The target is alpha-D-glucose 1-phosphate phosphatase YihX from Chloroflexota.

Target sequence: MKKNFAFLFDFGNVLVRWDMHNIFDAHFPSPAAVDAFLKEIRFFEWNALMDGGLPFSEGVARASAQYPQYAHLFRLWDERWLETVREPIEGSVAIVRRLKRAGHPLYILSNVSHEKFPQAQQAHPFLALFDEIFMSSRLGVNKPDPRAYRLALQGMERPADEVVFIDDALPNVEAARGLGIASVHFQSPRQLEGELKQMGVL

Starting nanobody, numbered sequentially along the chain: QVQLVESGGGLVRPGGSLRLSCAASGSIFDFSRMGWYRQAPGKQRELVARIFSSGSIDYADSVKGRFTISRDNAKNAVYLQMNSLKPEDTAVYYCNAVDRTDSLVRYWGQGTQVTVSS

Modelled complex:
């Protein structure tokens, strides 16, 4: 069954490793202390505001007002964001190249700020293989909100049944499936390759 | 402001050829894609062909093998070579571009008439 699918990839922890320790380890006595800091400030909830369109300058100001003792760390996140997405996942990139050579349309849907993502595009030449990149901050809505997927489908001008979505976060995968988008819950490049072969696309 | 300027439309007999051109003017933007849509009287606007900065190309089934899209990135221009034209290809043809940094921002030309008549 060789359907001409378009592929909609997550970025972080699918195409590149996303690791906050890359910038915070030097500022704490241990990795466990970094994890405790991220939990204390509810980092992922805070960062999701910028992923949804809040300017970084405003996000830093809000966090600094709530945790003035950490103001320099919020600025660090703003200033050194790229270092947290430095390492490509080479097996995933190899799969992307194979899909491109086979003529499949390639897209990204990422919870990410448009203030930061251009840095990743400069650092990772493989991103030029993608036809379009949908950033949650431009859409005004994050995964797993159904509107993120609807806006991406609208932008691609493709129906849900012509798209395969690939994401490491199960809630994101479940939301896409609820909209009729065939989806792979990414665990590893080897697992992804196996699932794509079962679909007849590799 | 980005402005798209089409040229090359006209009247042609069935089996003939036309070459449409579209150039972006104003501030230079890097587009994720450029393309051609068409609208015949009483019909919805439909995709004809689009070309992405990645090099990918999509054609409507009705034009595959007859039409060829190409892009000149240095000029921010897109071209549509239309061969073996049929009366069904009669429509206003619109140039379209999508902003590289914001996929929701789209630019449209004013359109150029293509008429294929026996």
């Amino acid at each position: 069954m060789k359907k001409n699918f378009a592929f909609l990839f997550d970025f972080g922890n699918v195409l590149v490793r996303w690791d906050m320790h890359n910038i915070f380890d030097a500022h704490f006595p241990s990795p466990a202390a970094v994890d405790a800091f991220l939990k204390e400030i509810r980092f992922f909830e805070w960062n999701a505001l910028m992923d949804g369109g809040l300017p970084f300058s405003e996000g830093v100001a809000r966090a600094s007002a709530q945790y003035p003792q950490y103001a320099h760390l919020f600025r660090l996140w703003d200033e050194r964001w790229l270092e947290t997405v430095r390492e490509p996942i080479e097996g995933s990139v190899a799969i992307v190249r194979r899909l491109k050579r086979a003529g499949h349309p390639l897209y990204i849907l990422s919870n990410v700020s448009h203030e930061k993502f251009p840095q990743a595009q400069q650092a990772h030449p493989f991103l030029a293989l993608f036809d379009e990149i949908f950033m949650s901050s431009r859409l005004g809505v994050n995964k797993p909100d159904p509107r993120a997927y609807r806006l991406a489908l609208q932008g691609m001008e493709r129906p849900a049944d012509e798209v395969v979505f690939i994401d490491d976060a199960l809630p994101n995968v479940e939301a896409a499936r609820g909209l009729g988008i065939a989806s792979v819950h990414f665990q590893s490049p080897r697992q992804l390759e196996g699932e794509l072969k079962q679909m007849g696309v590799l | 402001q980005v402005q798209l300027v089409e040229s090359g439309g006209g009247l042609v007999r069935p089996g003939g050829s036309l070459r449409l051109s579209c150039a972006a003017s104003g501030s230079i933007f890097d587009f994720s894609r450029m393309g051609w849509y068409r609208q015949a009287p009483g019909k919805q606007r439909e995709l004809v062909a689009r070309i992405f900065s990645s090099g990918s190309i999509d054609y409507a089934d009705s034009v595959k093998g007859r039409f060829t899209i190409s892009r000149d990135n240095a000029k921010n221009a897109v071209y549509l070579q239309m061969n073996s034209l049929k009366p069904e290809d009669t429509a206003v043809y619109y140039c379209n571009a999508v902003d590289r940094t914001d996929s929701l921002v789209r630019y449209w030309g004013q359109g150029t008439q293509v008429t294929v008549s026996s």

All structures and outcomes here are computed predictions, and none has been tested in the laboratory.

## Step 1: R50K

Arg50, in the nanobody's CDR2 loop, forms a salt bridge with target Glu157, hydrogen-bonds to the Met156 backbone and lies near the like-charged Arg158. With lysine in its place, predicted affinity falls sharply, and the starting design remains the reference.

The variant has no reliable binding pose to inspect. Since lysine keeps the charge, the loss probably reflects arginine's longer reach and its guanidinium group, which can engage several partners at once.

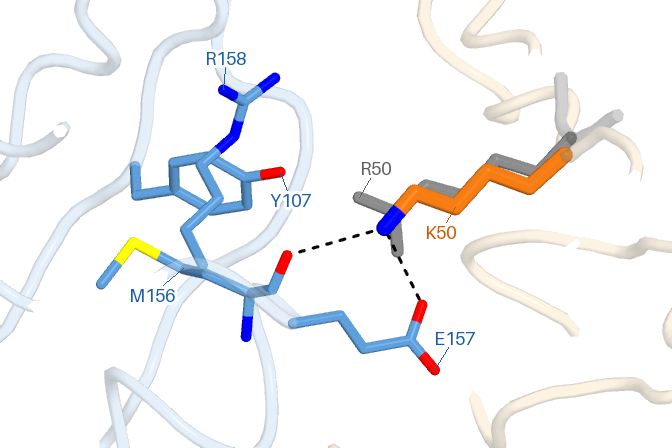
R50K beside target Met156, Glu157 and Arg158, with the old side chain gray, the new one orange and target residues blue. These views use one predicted model apiece and draw its polar contacts as dashes; some don't hold up in repeat predictions, and the text doesn't count them.

## Step 2: S54W and D102Y

Ser54 in CDR2 hydrogen-bonds to target Lys100 and Asp131, while Asp102 in CDR3 lies against target Arg138 in a salt bridge. Making both aromatic gives what is expected to be a far weaker binder.

Its placement on the target is uncertain. Tryptophan may crowd a polar site, and tyrosine gives up a charge pair, but this step cannot separate the effects.

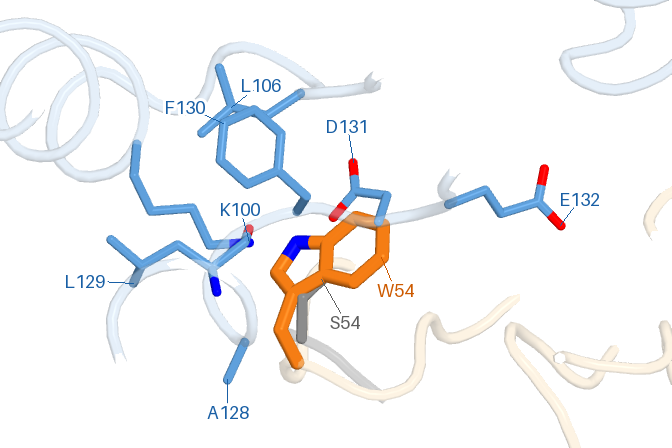
S54W overlaid on the reference pose, near target Lys100, Phe130 and Asp131.

## Step 3: R33K

This substitution puts lysine in place of CDR1's Arg33, which forms salt bridges with target Glu132 and Glu157. Predicted affinity decreases steeply.

No dependable complex emerges. Positive charge alone again seems insufficient, perhaps because lysine's compact amino group cannot span both glutamates.

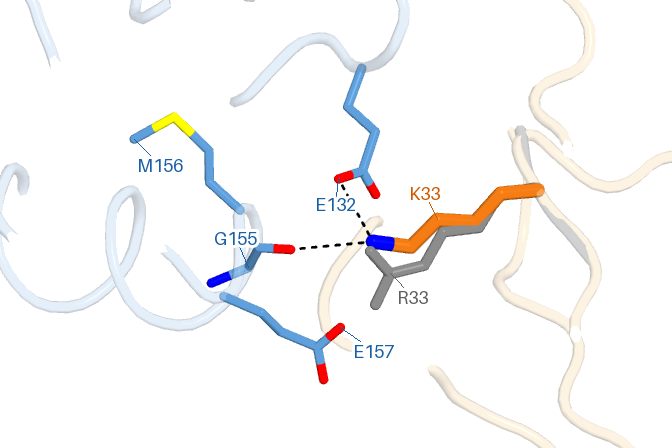
R33K with target Glu132, Gly155 and Glu157.

## Step 4: R50K and S56D

Lysine again replaces Arg50, the partner of target Met156 and Glu157. Aspartate also replaces CDR2's Ser56, which hydrogen-bonds to target Lys100 and Asp131. The pair brings a large fall in predicted affinity.

The new contacts cannot be assigned. R50K caused a large loss by itself, so we learn only that S56D does not rescue it.

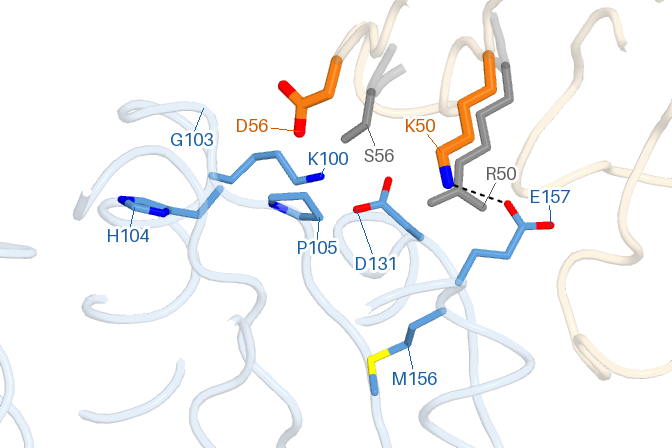
R50K and S56D near target Lys100, Asp131, Met156 and Glu157.

## Step 5: S54R and R106H

Arginine replaces Ser54 beside target Lys100 and Asp131. Histidine replaces CDR3's Arg106, which pairs with target Glu157 and hydrogen-bonds to the Gly155 backbone. This variant is expected to be a much weaker binder.

It finds no convincing pose. Histidine, shorter and mostly neutral, probably loses the salt bridge, while arginine may be too large at 54. Either could account for the result.

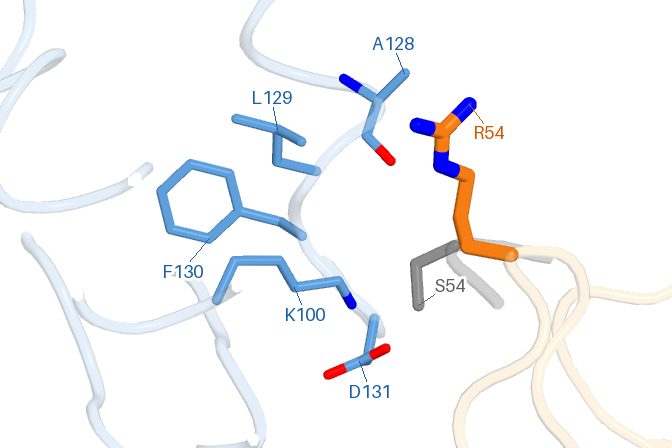
S54R near target Lys100, Phe130 and Asp131.

## Step 6: R50N and S56D

Here Arg50, which holds target Met156 and Glu157, becomes asparagine, and Ser56, bonded to target Lys100 and Asp131, becomes aspartate. Predicted affinity falls far below that of the reference.

There is no trustworthy interface to read. Asparagine has neither arginine's length nor its charge, which fits the lesson of step 1, although S56D may contribute.

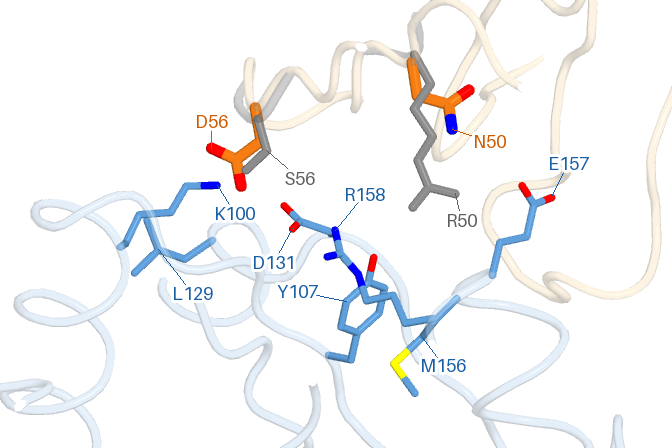
R50N and S56D overlaid on the reference pose, with target Lys100, Asp131, Met156 and Glu157.

## Step 7: S54Y

Ser54 now changes alone, to tyrosine. The serine sits against target Asp131 and hydrogen-bonds to it and to Lys100. The result is a large decrease in predicted affinity.

The pose is again unresolved. Tryptophan, arginine and tyrosine at 54 have all accompanied large losses, suggesting limited room, though only tyrosine is tested in isolation.

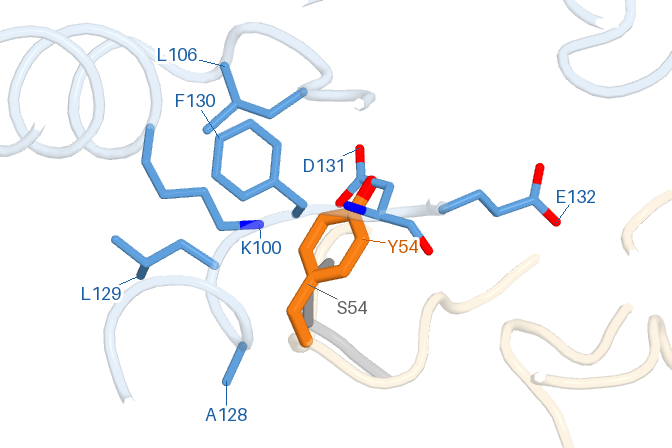
S54Y overlaid on the reference pose, beside target Lys100 and Ala128 through Glu132.

## Step 8: L104Y

Leu104 in CDR3 makes a hydrophobic contact with target Leu139. With tyrosine there, the nanobody is expected to bind much more weakly, so the starting design is still the reference.

Without a credible pose, the reason is tentative: a rigid, hydroxyl-tipped ring may fit this nonpolar patch less well than leucine does.

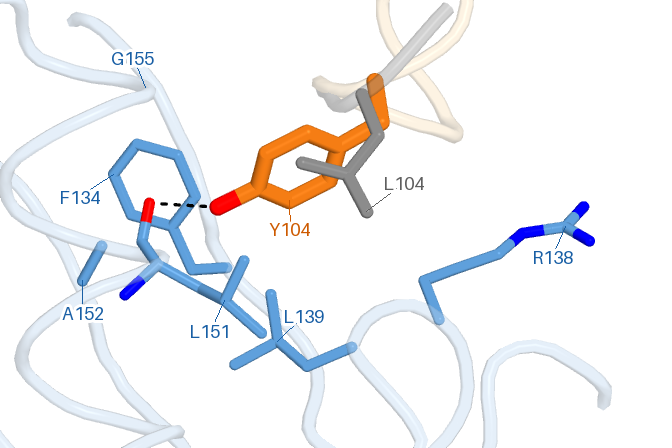
L104Y among target Phe134, Leu139 and Leu151.

## Step 9: S103L

Ser103 in CDR3 rests against target Phe134 and is replaced by leucine. Predicted affinity rises substantially, and this design becomes the reference.

Leu103 contacts both Phe134 and Glu132 of the target, and probably covers the aromatic ring better than a small polar serine can. Elsewhere, binder Ser32 settles against target Glu132, Leu104 reaches target Leu151, and Arg106 bonds to the target's Gln154 backbone. These gains apparently outweigh some losses: binder Tyr37 no longer packs against target Glu157, and Ser54 loses its bond to target Lys100 and its packing against Asp131.

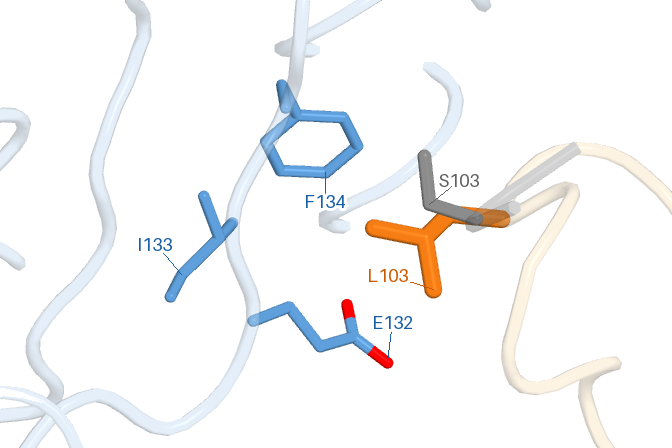
S103L with target Glu132, Ile133 and Phe134.

## Step 10: R33Y and L104M

In the new reference, Arg33 engages target Glu132, Glu157 and the Gly155 backbone, while Leu104 lies against target Leu151 and Gln154. Changing them to tyrosine and methionine, respectively, makes predicted affinity fall steeply.

The variant cannot be placed reliably. Losing Arg33's salt bridges is a plausible cause, given step 3, but methionine's own effect is unknown.

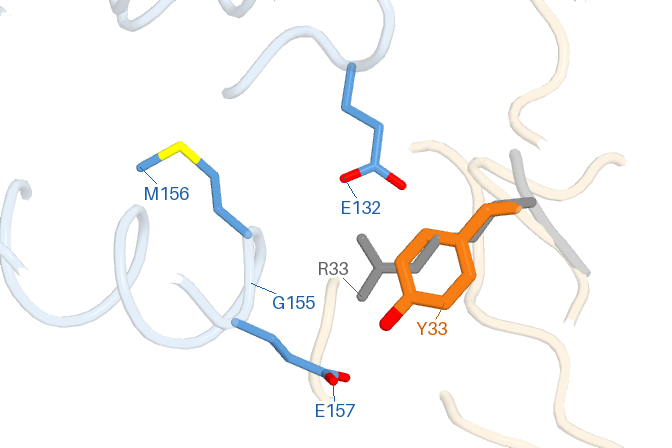
R33Y overlaid on the reference pose, with target Glu132, Gly155 and Glu157.

## Step 11: D58E

Asp58 in CDR2 forms a salt bridge with target Arg158, and glutamate lengthens it by one methylene group. Predicted affinity increases, so D58E joins S103L in the reference.

Glu58 keeps the same salt bridge, while binder Arg106 loses its bond to the target's Gln154 backbone. The contacts do not explain the gain, though extra reach might allow a more relaxed charge pair.

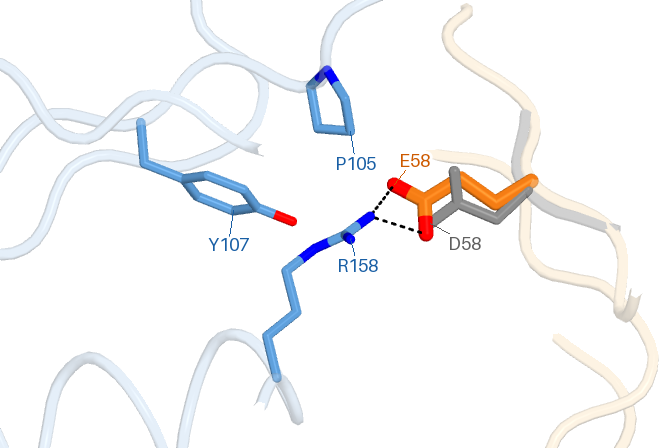
D58E beside target Pro105, Tyr107 and Arg158.

## Step 12: T101E

Glutamate replaces CDR3's Thr101, which in the reference only grazes target Arg138. Predicted affinity is essentially unchanged, and the substitution is not carried forward.

Glu101 forms a salt bridge with Arg138 and also hydrogen-bonds to it through its own backbone. New contacts need not bring a net benefit: the cost of stripping water from the charges may cancel their attraction.

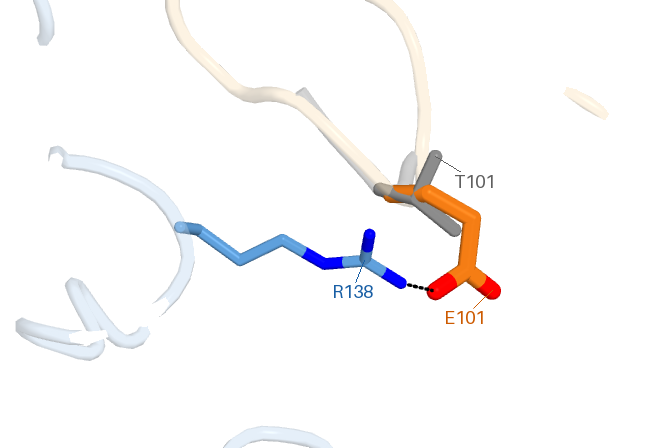
T101E with target Arg138.

## Step 13: R33K and F52I

Lysine replaces Arg33, the partner of target Glu132, Gly155 and Glu157, while isoleucine replaces CDR2's Phe52, which lies across target Asp131 and Glu132. A far weaker binder is expected.

No clear binding mode remains. R33K was already very costly alone, so this step says little about whether position 52 needs its ring.

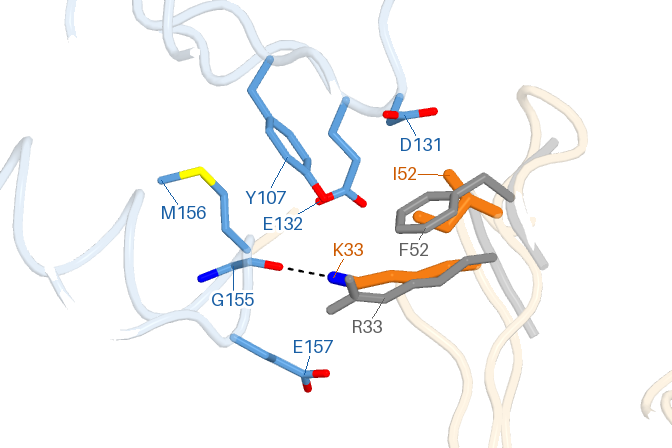
R33K and F52I near target Asp131, Glu132 and Glu157.

## Step 14: S53L and S54N

Neighbouring CDR2 serines become leucine and asparagine. Ser53 has no consistent contact with the target, and Ser54 hydrogen-bonds to target Asp131. Predicted affinity rises, and both substitutions enter the reference.

Asn54 keeps the Asp131 bond and adds bonds to the target backbone at Ala128, Leu129 and Phe130, whereas Leu53 makes no lasting contact. Binder Arg33 now presses against target Glu132 and Arg50 bonds to target Tyr107, although Glu58 ends up near the like-charged Asp131. A compact amide plausibly satisfies backbone groups where larger side chains do not fit. Leu53 might also shape the loop, so the credit belongs to the pair.

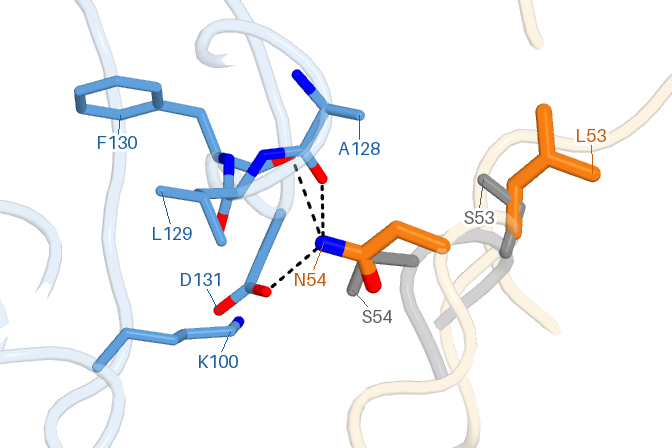
S53L and S54N beside target Lys100 and Ala128 through Asp131.

## Step 15: S56K

Ser56, still hydrogen-bonded to target Lys100 and Asp131, becomes lysine. Predicted affinity decreases, and the reference keeps its serine.

Lys56 lies along target Pro105 and Asp131 and bonds to the Gly103 backbone. The serine's hydrogen bonds disappear, as does the bond from binder Arg50 to target Tyr107. The new contacts, made by a long and flexible chain, probably fail to repay those losses.

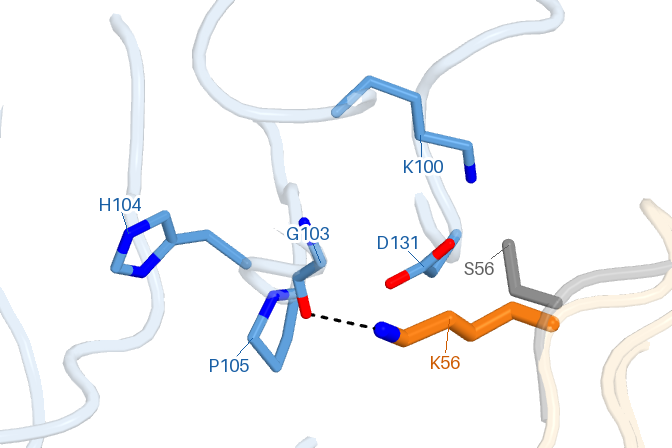
S56K with target Lys100, Gly103, Pro105 and Asp131.

## The final design and what the target favors

The best design comes from step 14 and carries S53L, S54N, D58E and S103L. Its interface is modelled with confidence, and it is expected to be a much stronger binder than the starting nanobody.

Final sequence: QVQLVESGGGLVRPGGSLRLSCAASGSIFDFSRMGWYRQAPGKQRELVARIFLNGSIEYADSVKGRFTISRDNAKNAVYLQMNSLKPEDTAVYYCNAVDRTDLLVRYWGQGTQVTVSS

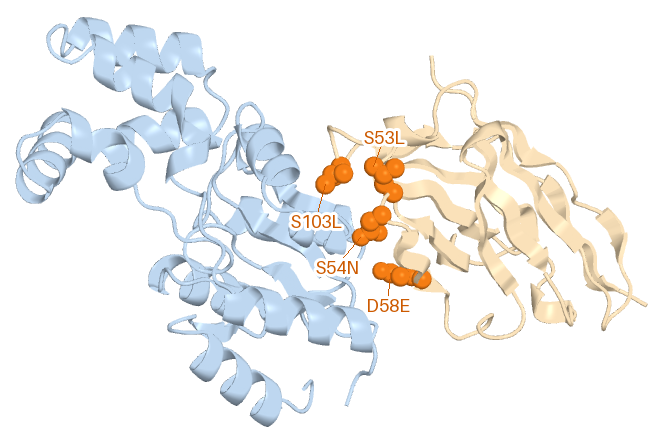
The final complex, with the target pale blue, the binder pale orange and the substituted side chains as orange spheres.

The predictions favor a binder that meets the target's acidic Glu132 and Glu157, and its backbone at Gly155 and Met156, with arginines at 33, 50 and 106. Lysine is a poor stand-in at 33 and 50, while the evidence for 106 comes only from its contacts and a paired substitution. Binder Ser32, Tyr37 and Phe52 support this region.

Around it, the predictions favor leucines at 103 and 104 against target Phe134 and Leu151, and glutamate at 58 facing target Arg158. Near target Asp131 they prefer compact hydrogen-bonding residues: asparagine at 54, tested together with Leu53, and serine at 56. They argue against bulky side chains at 54, lysine at 56 and tyrosine at 104, and show no benefit from an added salt bridge at 101.